Researcher: The target is a response regulator receiver domain-containing protein from Zeaxanthinibacter enoshimensis.

Target sequence: MENMKILLVEDNEGDILLTQEALFENDSEIDLKIVRDGQSALDYVFKRNRYAEAESPDLILLDINIPRMNGHEVLKAIKTSEYRAIPVVILTTSTAENDIVQAYTNGVNAYVVKDFIFEDLNHVVTQIQYFWNSVATLPVKKYA

Starting minibinder: MLYYKVPERYIRAFEKQMKRLGVDLSGVIEDEDSLEIEADVFRDLMEDNGFKNLDQIAELIEVQ

Modelled complex:
């Protein structure tokens, strides 16, 4: 089976380190790509510019609080494109009702809060990875 | 002298990431228990391996 390919859209180096550790603890063979702003995320997904040869991810983990382009704009751009079948899970600190409503209105597959006061980021990432890798059935990639 | 100290919450993840990147810390760690590395060495090592915004993963400290 091909390694699960995850695109992580996150600019905070600490969150990247913790998320990465959690992912690799559960599956050391994950193919993880990291981009640190919204424009890079879209270039990667749409295979533009330096990402022209990128392979489509199986899952996108998206923080809505990223520089240059708002994460809601990234979500909307993906979900109105030919790449809309790729699951997008928002993983963010925001508990604002408006952010949650906007994300689901724009077609997010799940909105997950990384509230470090009451939940370990490792636990949250483990649950996301388990669901999307072991419980959910993902679309078959056409370009095998 | 100036050092970067990796906070305890990141030590495990940081060490595992260095191992994944093939970065050997054994020759540069000042204090194994606290994971402190001379600032110039840490900065060069992190920049060579694509890290940005080093203050997000480590604290700059001065040791007399």
């Amino acid at each position: 089976m091909e390694n699960m390919k995850i695109l992580l859209v996150e600019d905070n180096e600490g969150d990247i380190l913790l998320t990465q550790e959690a992912l690799f603890e559960n599956d050391s063979e994950i193919d993880l790509k990291i981009v640190r702003d919204g424009q890079s995320a879209l270039d990667y997904v749409f295979k533009r510019n330096r990402y022209a040869e990128a392979e489509s991810p199986d899952l996108i983990l998206l923080d809505i609080n990223i520089p240059r382009m708002n994460g809601h704009e990234v979500l909307k751009a993906i979900k109105t494109s030919e790449y809309r079948a790729i699951p997008v899970v928002i993983l963010t600190t925001s508990t604002a009702e408006n952010d949650i409503v906007q994300a689901y209105t724009n077609g997010v597959n799940a909105y997950v809060v990384k509230d470090f006061i009451f939940e370990d980021l490792n636990h949250v990432v483990t649950q996301i990875q388990y669901f999307w890798n072991s419980v959910a059935t993902l679309p078959v990639k056409k370009y095998a | 002298m100036l050092y970067y100290k990796v906070p305890e919450r990141y030590i495990r993840a940081f060490e595992k990431q260095m191992k994944r990147l093939g970065v050997d810390l054994s020759g540069v760690i000042e204090d194994e228990d606290s994971l402190e590395i001379e600032a110039d060495v840490f900065r060069d090592l992190m920049e060579d391996n694509g890290f940005k915004n080093l203050d997000q993963i480590a604290e700059l400290i001065e040791v007399q």

Modeller: Every structure and every effect on binding here is a computational prediction, not a measurement.

Researcher: In the starting design, our template, binder loop residue F51 grazes target E13 and L17, while K52 makes a backbone hydrogen bond to E13 and rests against target R36. How does F51W+K52N alter the interaction?

Modeller: The predicted interaction is diminished, so the template stays. The binder cannot be placed reliably. Tryptophan may be too bulky here, but either mutation could be responsible.

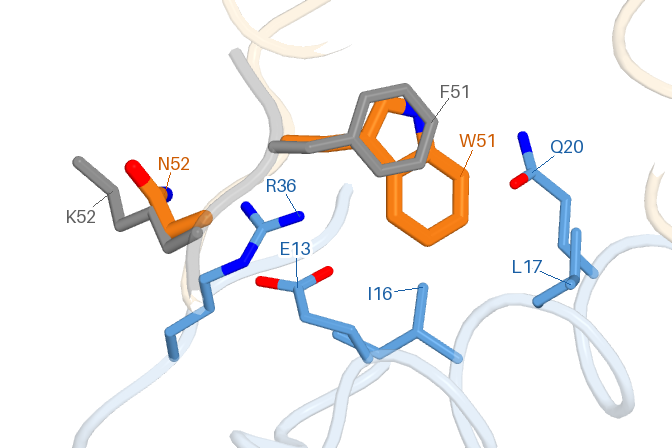
F51W+K52N near target E13, L17 and R36, with old side chains gray, new ones orange and target residues blue. These views use one predicted model apiece and draw its polar contacts as dashes; the text follows the consensus of the predictions, so the two can differ.

Researcher: K52E alone reverses the charge beside target E13 and R36. Weaker or stronger?

Modeller: Neither, by prediction, and it is not kept. Binder E52 makes the same contacts, perhaps because a backbone hydrogen bond depends little on the side chain.

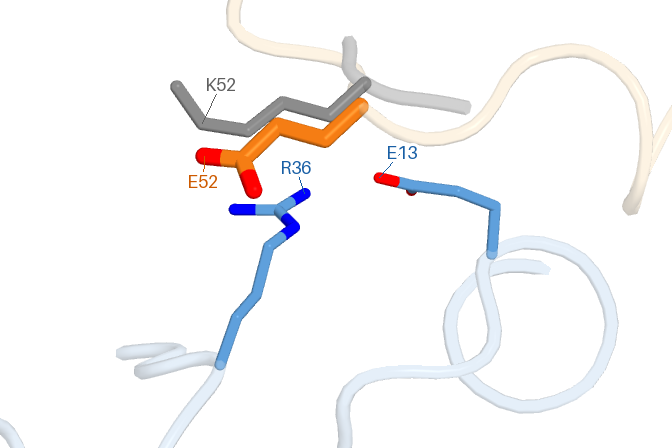
K52E beside target E13 and R36.

Researcher: The binder's C-terminal Q64 has no lasting target contact. Does Q64N tend to improve or spoil binding?

Modeller: It is predicted to do neither and is set aside. N64 also stays off the target, which probably explains the indifference.

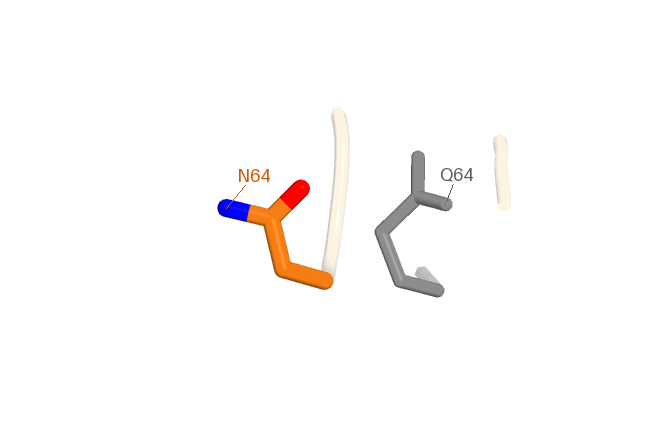
Q64N, with no target residue close enough to draw.

Researcher: M1P+K52E changes binder M1, a strand residue off the interface, along with the lysine touching target E13 and R36. Help, hindrance or neither?

Modeller: Neither, really, in the prediction, so the template stands. Binder P1 makes no steady contact, and E52 keeps its backbone bond to E13 but no longer leans on R36.

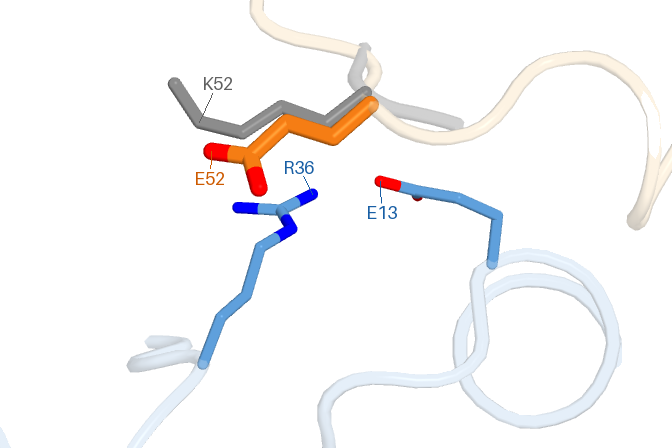
K52E from M1P+K52E, with target E13 and R36.

Researcher: R12, in the binder's first helix, forms salt bridges with target E21 and E25. Binder loop residue Q56 touches target N12 and hydrogen-bonds to E13's backbone. R12N+Q56N would impair recognition: true?

Modeller: True, predicted recognition is impaired, and the pair is dropped. Binder position 12 lets go of the target, while N56 touches target N12 and E13 and bonds backbone to backbone with G14. Losing the arginine's charge pairing is a plausible cost, even though binder R20 now bridges to E21.

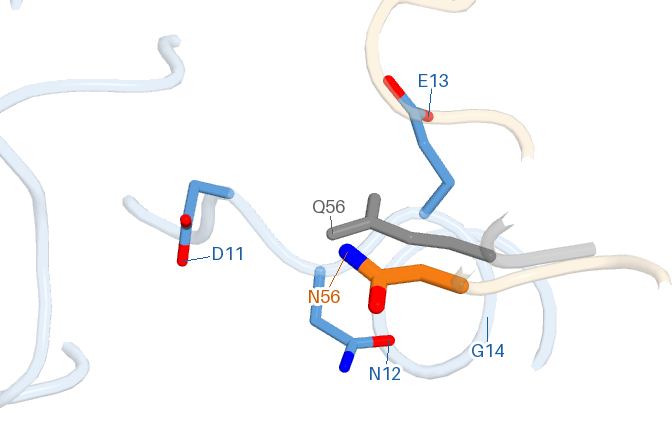
Q56N among target D11, N12, E13 and G14.

Researcher: Binder R12 and K16 both lie against target E21 and pair with its charge and E25's. What does R12H+K16Y do to the interaction?

Modeller: It diminishes the modelled interaction, and the template stays. No dependable binding arrangement emerges. Histidine and tyrosine are largely uncharged, so they probably suit this acidic patch less well.

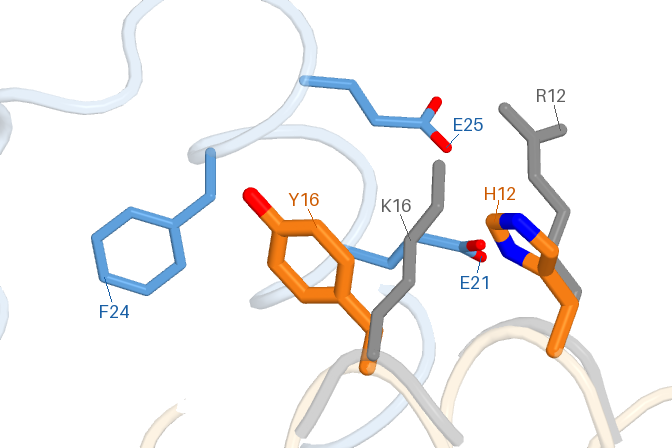
R12H+K16Y near target E21, F24 and E25.

Researcher: Binder E8, in the first helix, has no steady target contact, while K52 meets target E13 and R36. Weaker or stronger with E8P+K52E?

Modeller: Much stronger, by prediction, and this becomes the template. P8 stays off the target, but E52 now forms a salt bridge with R36, despite the like charge of E13 nearby. Binder R9 gains a salt bridge to target D15 and contact with F116, while binder R12 and K16 give up their bridges to E21.

Since K52E alone changes little, E8P appears decisive, possibly in cooperation with it. Proline often fits at a helix's start and may help position the neighbouring R9.

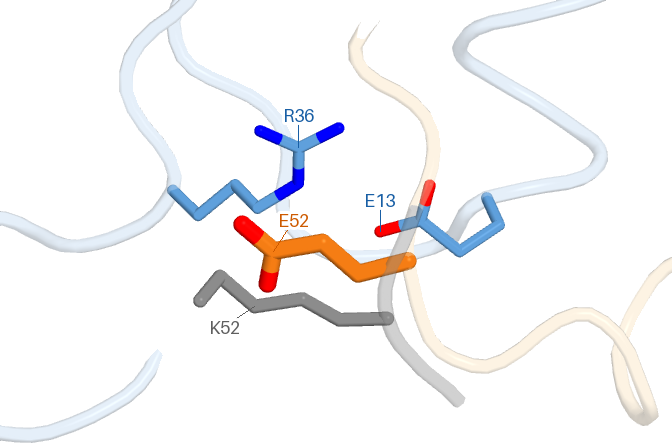
K52E from E8P+K52E, with target E13 and R36.

Researcher: Binder E38 sits in a strand without steady target contact. What is your verdict on E38N?

Modeller: A major predicted hindrance, so it is discarded. N38 is also off the interface, yet binder R9 loses target D15 and F116. The effect may pass through the binder's fold, but direct contacts don't explain it.

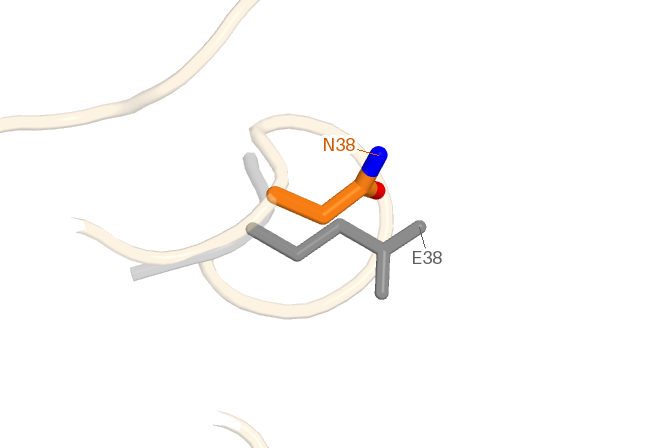
E38N, with the old binder laid onto the new pose and no target residue close enough to draw.

Researcher: E47, in the binder's second helix, likewise has no regular partner on the target. Is it true that E47Y would impair recognition?

Modeller: True, computed recognition falls sharply, and E47 stays. Y47 finds no target partner. Binder R9 again loses D15 and F116, and binder A13 leaves target L18. Binder R12 and K16 regain their bridges to target E21, suggesting a slide back toward the starting arrangement, though the cause is unclear.

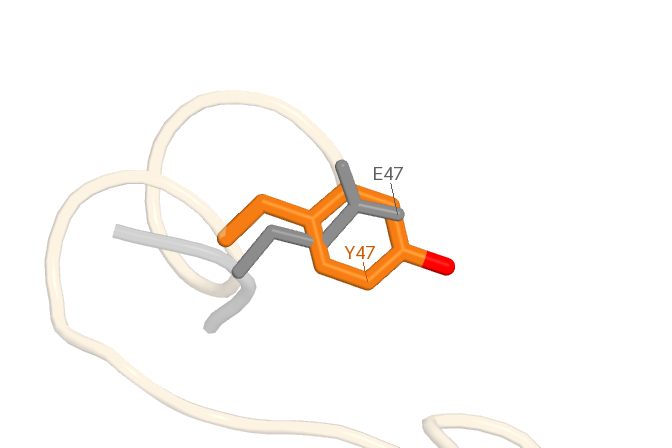
E47Y, with the old binder overlaid on the new pose and no target residue within drawing range.

Researcher: Binder helix residue A13 nestles among target L17, L18, E21 and F118, and binder E52 bonds to target E13 and R36. How does A13R+E52D alter the interaction?

Modeller: The predicted interaction is greatly diminished, with no trustworthy placement, so neither is kept. Arginine may overcrowd alanine's mostly hydrophobic niche, or the shorter aspartate may reach R36 poorly.

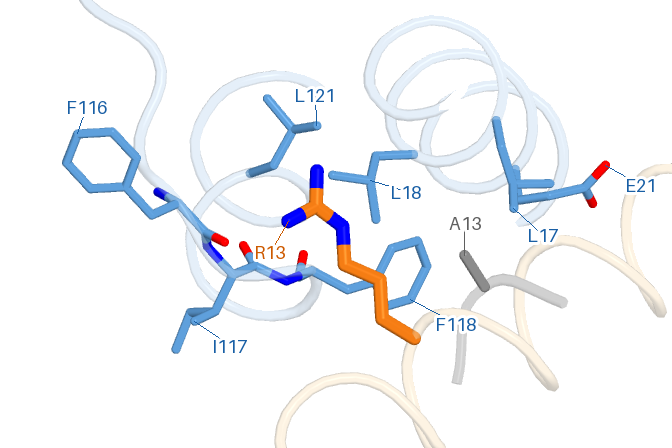
A13R laid onto the earlier design's pose, near target L17, L18, E21 and F118.

Researcher: Binder helix residue R20 forms a salt bridge with target E21 and lies against F24, while E52 pairs with target R36. Weaker or stronger with R20Y+E52L?

Modeller: Much weaker in the prediction, so the template holds. Y20 still touches F24, and L52 keeps the backbone bond to target E13, but both salt bridges vanish. That loss probably matters, although the two mutations cannot be separated here.

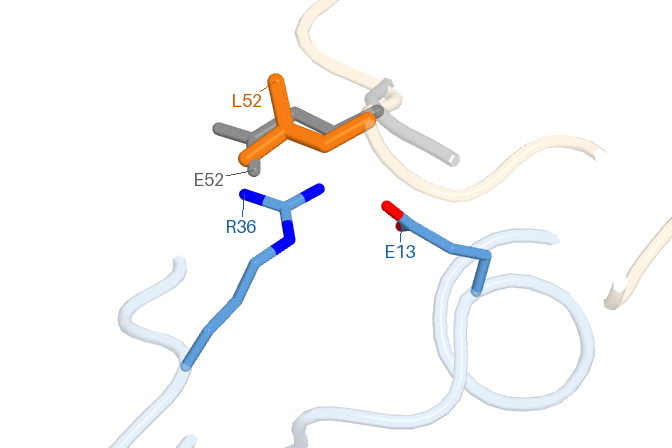
E52L beside target E13 and R36.

Researcher: Binder R9 bridges to target D15, touches F116 and hydrogen-bonds to its backbone. Binder F51 now sits against target E13, I16, L17 and Q20. Does R9H+F51Y improve or spoil binding?

Modeller: It is expected to spoil it badly and is dropped. H9 only brushes target L18. Y51 keeps L17 and hydrogen-bonds to Q20, but loses E13 and I16. Histidine's shorter reach and weaker charge, or tyrosine's added hydroxyl, could account for this.

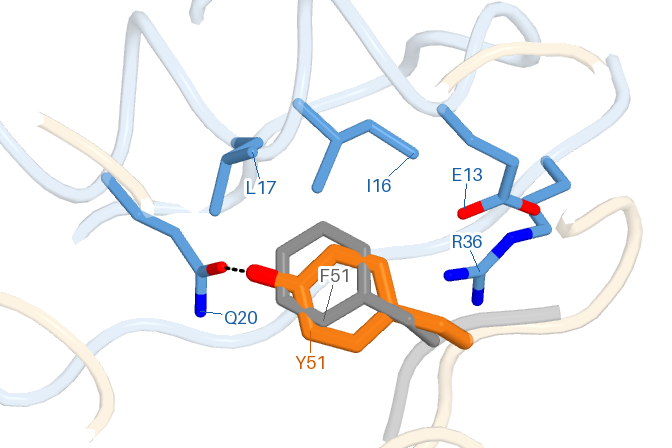
F51Y near target E13, I16, L17 and Q20.

Researcher: Binder A13 fits against target L17, L18, E21 and F118, and binder K16 pairs with target E25. Is A13F+K16G a help, a hindrance or neither?

Modeller: A large computed hindrance, and the template stays. The contacts are too uncertain to read. Phenylalanine, like arginine, may be too big for position 13, while glycine removes a charge and could loosen the helix.

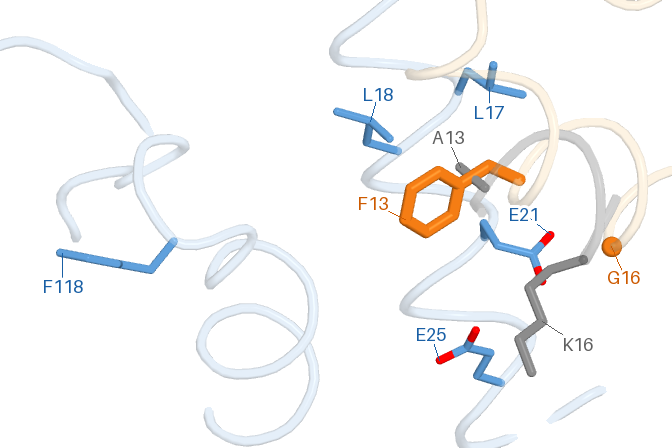
A13F+K16G near target L17, L18, E21, E25 and F118.

Researcher: Binder helix residue Q17 touches target L17 and E21, with a backbone hydrogen bond to the latter. Q17L would impair recognition: true?

Modeller: Not true; predicted recognition improves, and Q17L joins the template. The leucine touches both residues without the hydrogen bond. A nonpolar side chain is probably a better neighbour for the target's leucine.

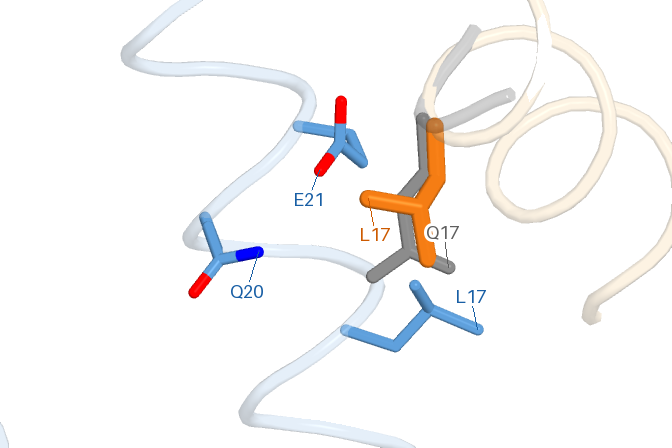
Q17L facing target L17, Q20 and E21.

Researcher: That binder leucine rests on target L17 and E21. How does L17V in the binder change the interaction?

Modeller: The modelled interaction is greatly diminished, so leucine stays. Valine keeps target L17 but trades E21 for Q20. Hydrophobicity alone seems insufficient: valine is shorter, and its branching near the backbone suits helices less well.

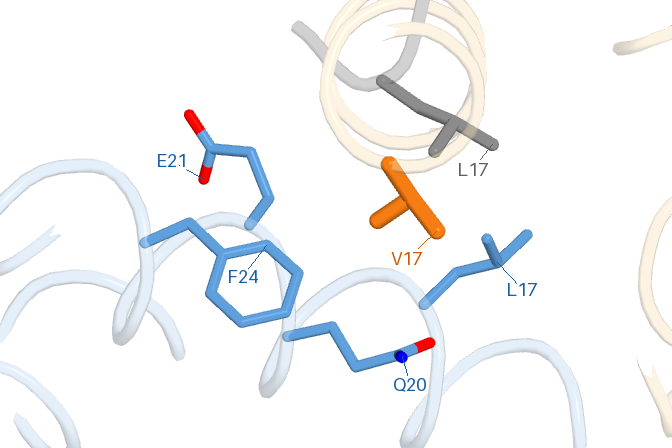
Binder L17V with target L17, Q20, E21 and F24.

Researcher: Binder R20 pairs with target E21 and leans on F24. Weaker or stronger with R20E?

Modeller: Weaker, as modelled, so it is not adopted. E20 loses both contacts and puts a negative charge near E21, which likely repels it. Binder K16 also loses its bridge to target E25.

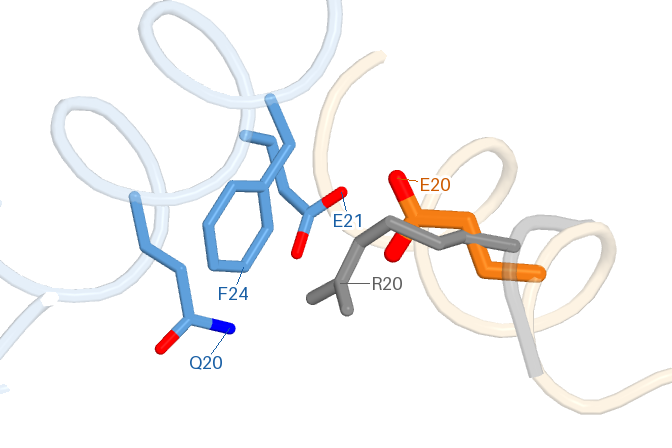
R20E near target Q20, E21 and F24.

Researcher: Binder K16 touches target E21 and bridges to E25, alongside R20's hold on E21 and F24. Does K16N+R20Q tend to improve or spoil binding?

Modeller: It tends to spoil predicted binding, and the template stands. N16 only skims the glutamates, Q20 of the binder keeps just F24, and binder L17 loses target E21. Neutral polar groups appear to be poor substitutes for these salt bridges.

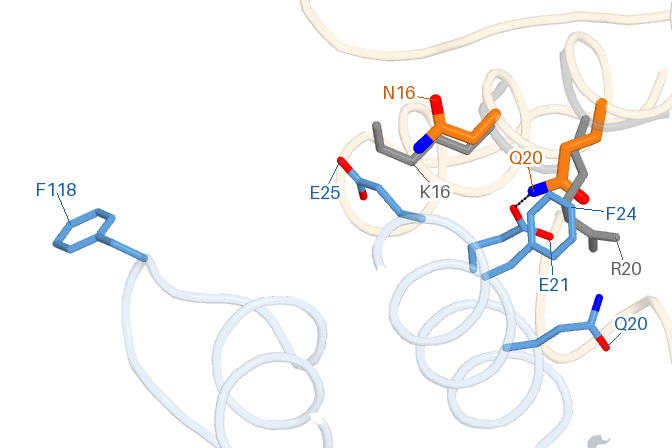
K16N+R20Q near target E21, F24 and E25.

Researcher: Binder R12 bridges to target E25, and binder F51 lies on target I16 and L17. What is your verdict on R12I+F51V?

Modeller: A predicted hindrance, so it is left out. I12 touches target F118 instead of E25, and V51 touches target E13 instead of the hydrophobic pair. Either the lost charge pairing or the lost aromatic packing could be the cost.

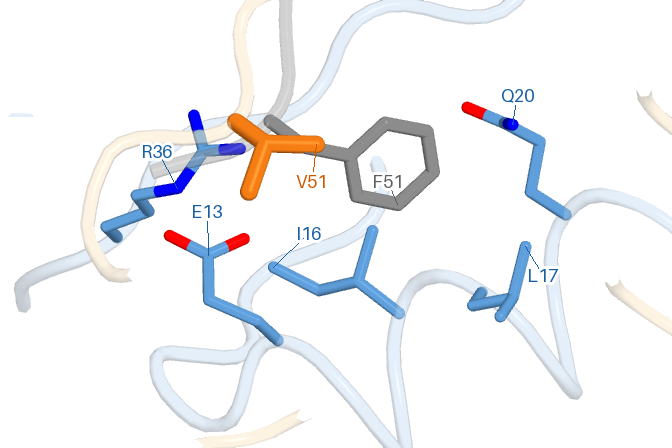
F51V near target E13, I16, L17 and Q20.

Researcher: Which design is best overall?

Modeller: The one carrying E8P+Q17L+K52E. It is predicted to bind far better than the start, with a confidently modelled interface.

Final sequence: MLYYKVPPRYIRAFEKLMKRLGVDLSGVIEDEDSLEIEADVFRDLMEDNGFENLDQIAELIEVQ

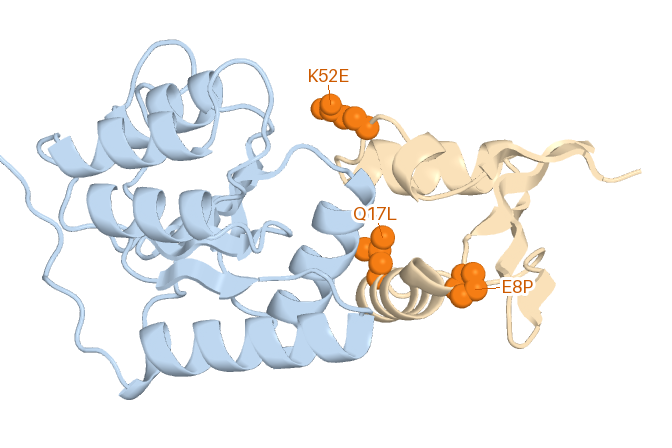
The whole final complex, target pale blue and binder pale orange, with the E8P, Q17L and K52E side chains as orange spheres.

Researcher: What does this target want from a binder?

Modeller: The predictions favor a helix with a nonpolar centre and positively charged edges. Binder Y10, A13 and L17 cover the patch around target L17 and L18. Leucine is preferred over glutamine or valine at binder position 17, and position 13 probably needs to stay small. Around them, binder R9 pairs with target D15, R12 and K16 with target E25, and R20 with target E21.

In the binder's loop, hydrophobic F51 and I57 extend the packing onto target L17, Q56 hydrogen-bonds to target E13's backbone, and acidic E52 pairs with target R36. Off the interface, the predictions favor binder P8 alongside E52, and keeping E38 and E47, all apparently supporting R9's contacts.

They argue against neutralizing or reversing the helix's positive charges, enlarging A13 or replacing F51, although apart from R20E those warnings rest on paired mutations.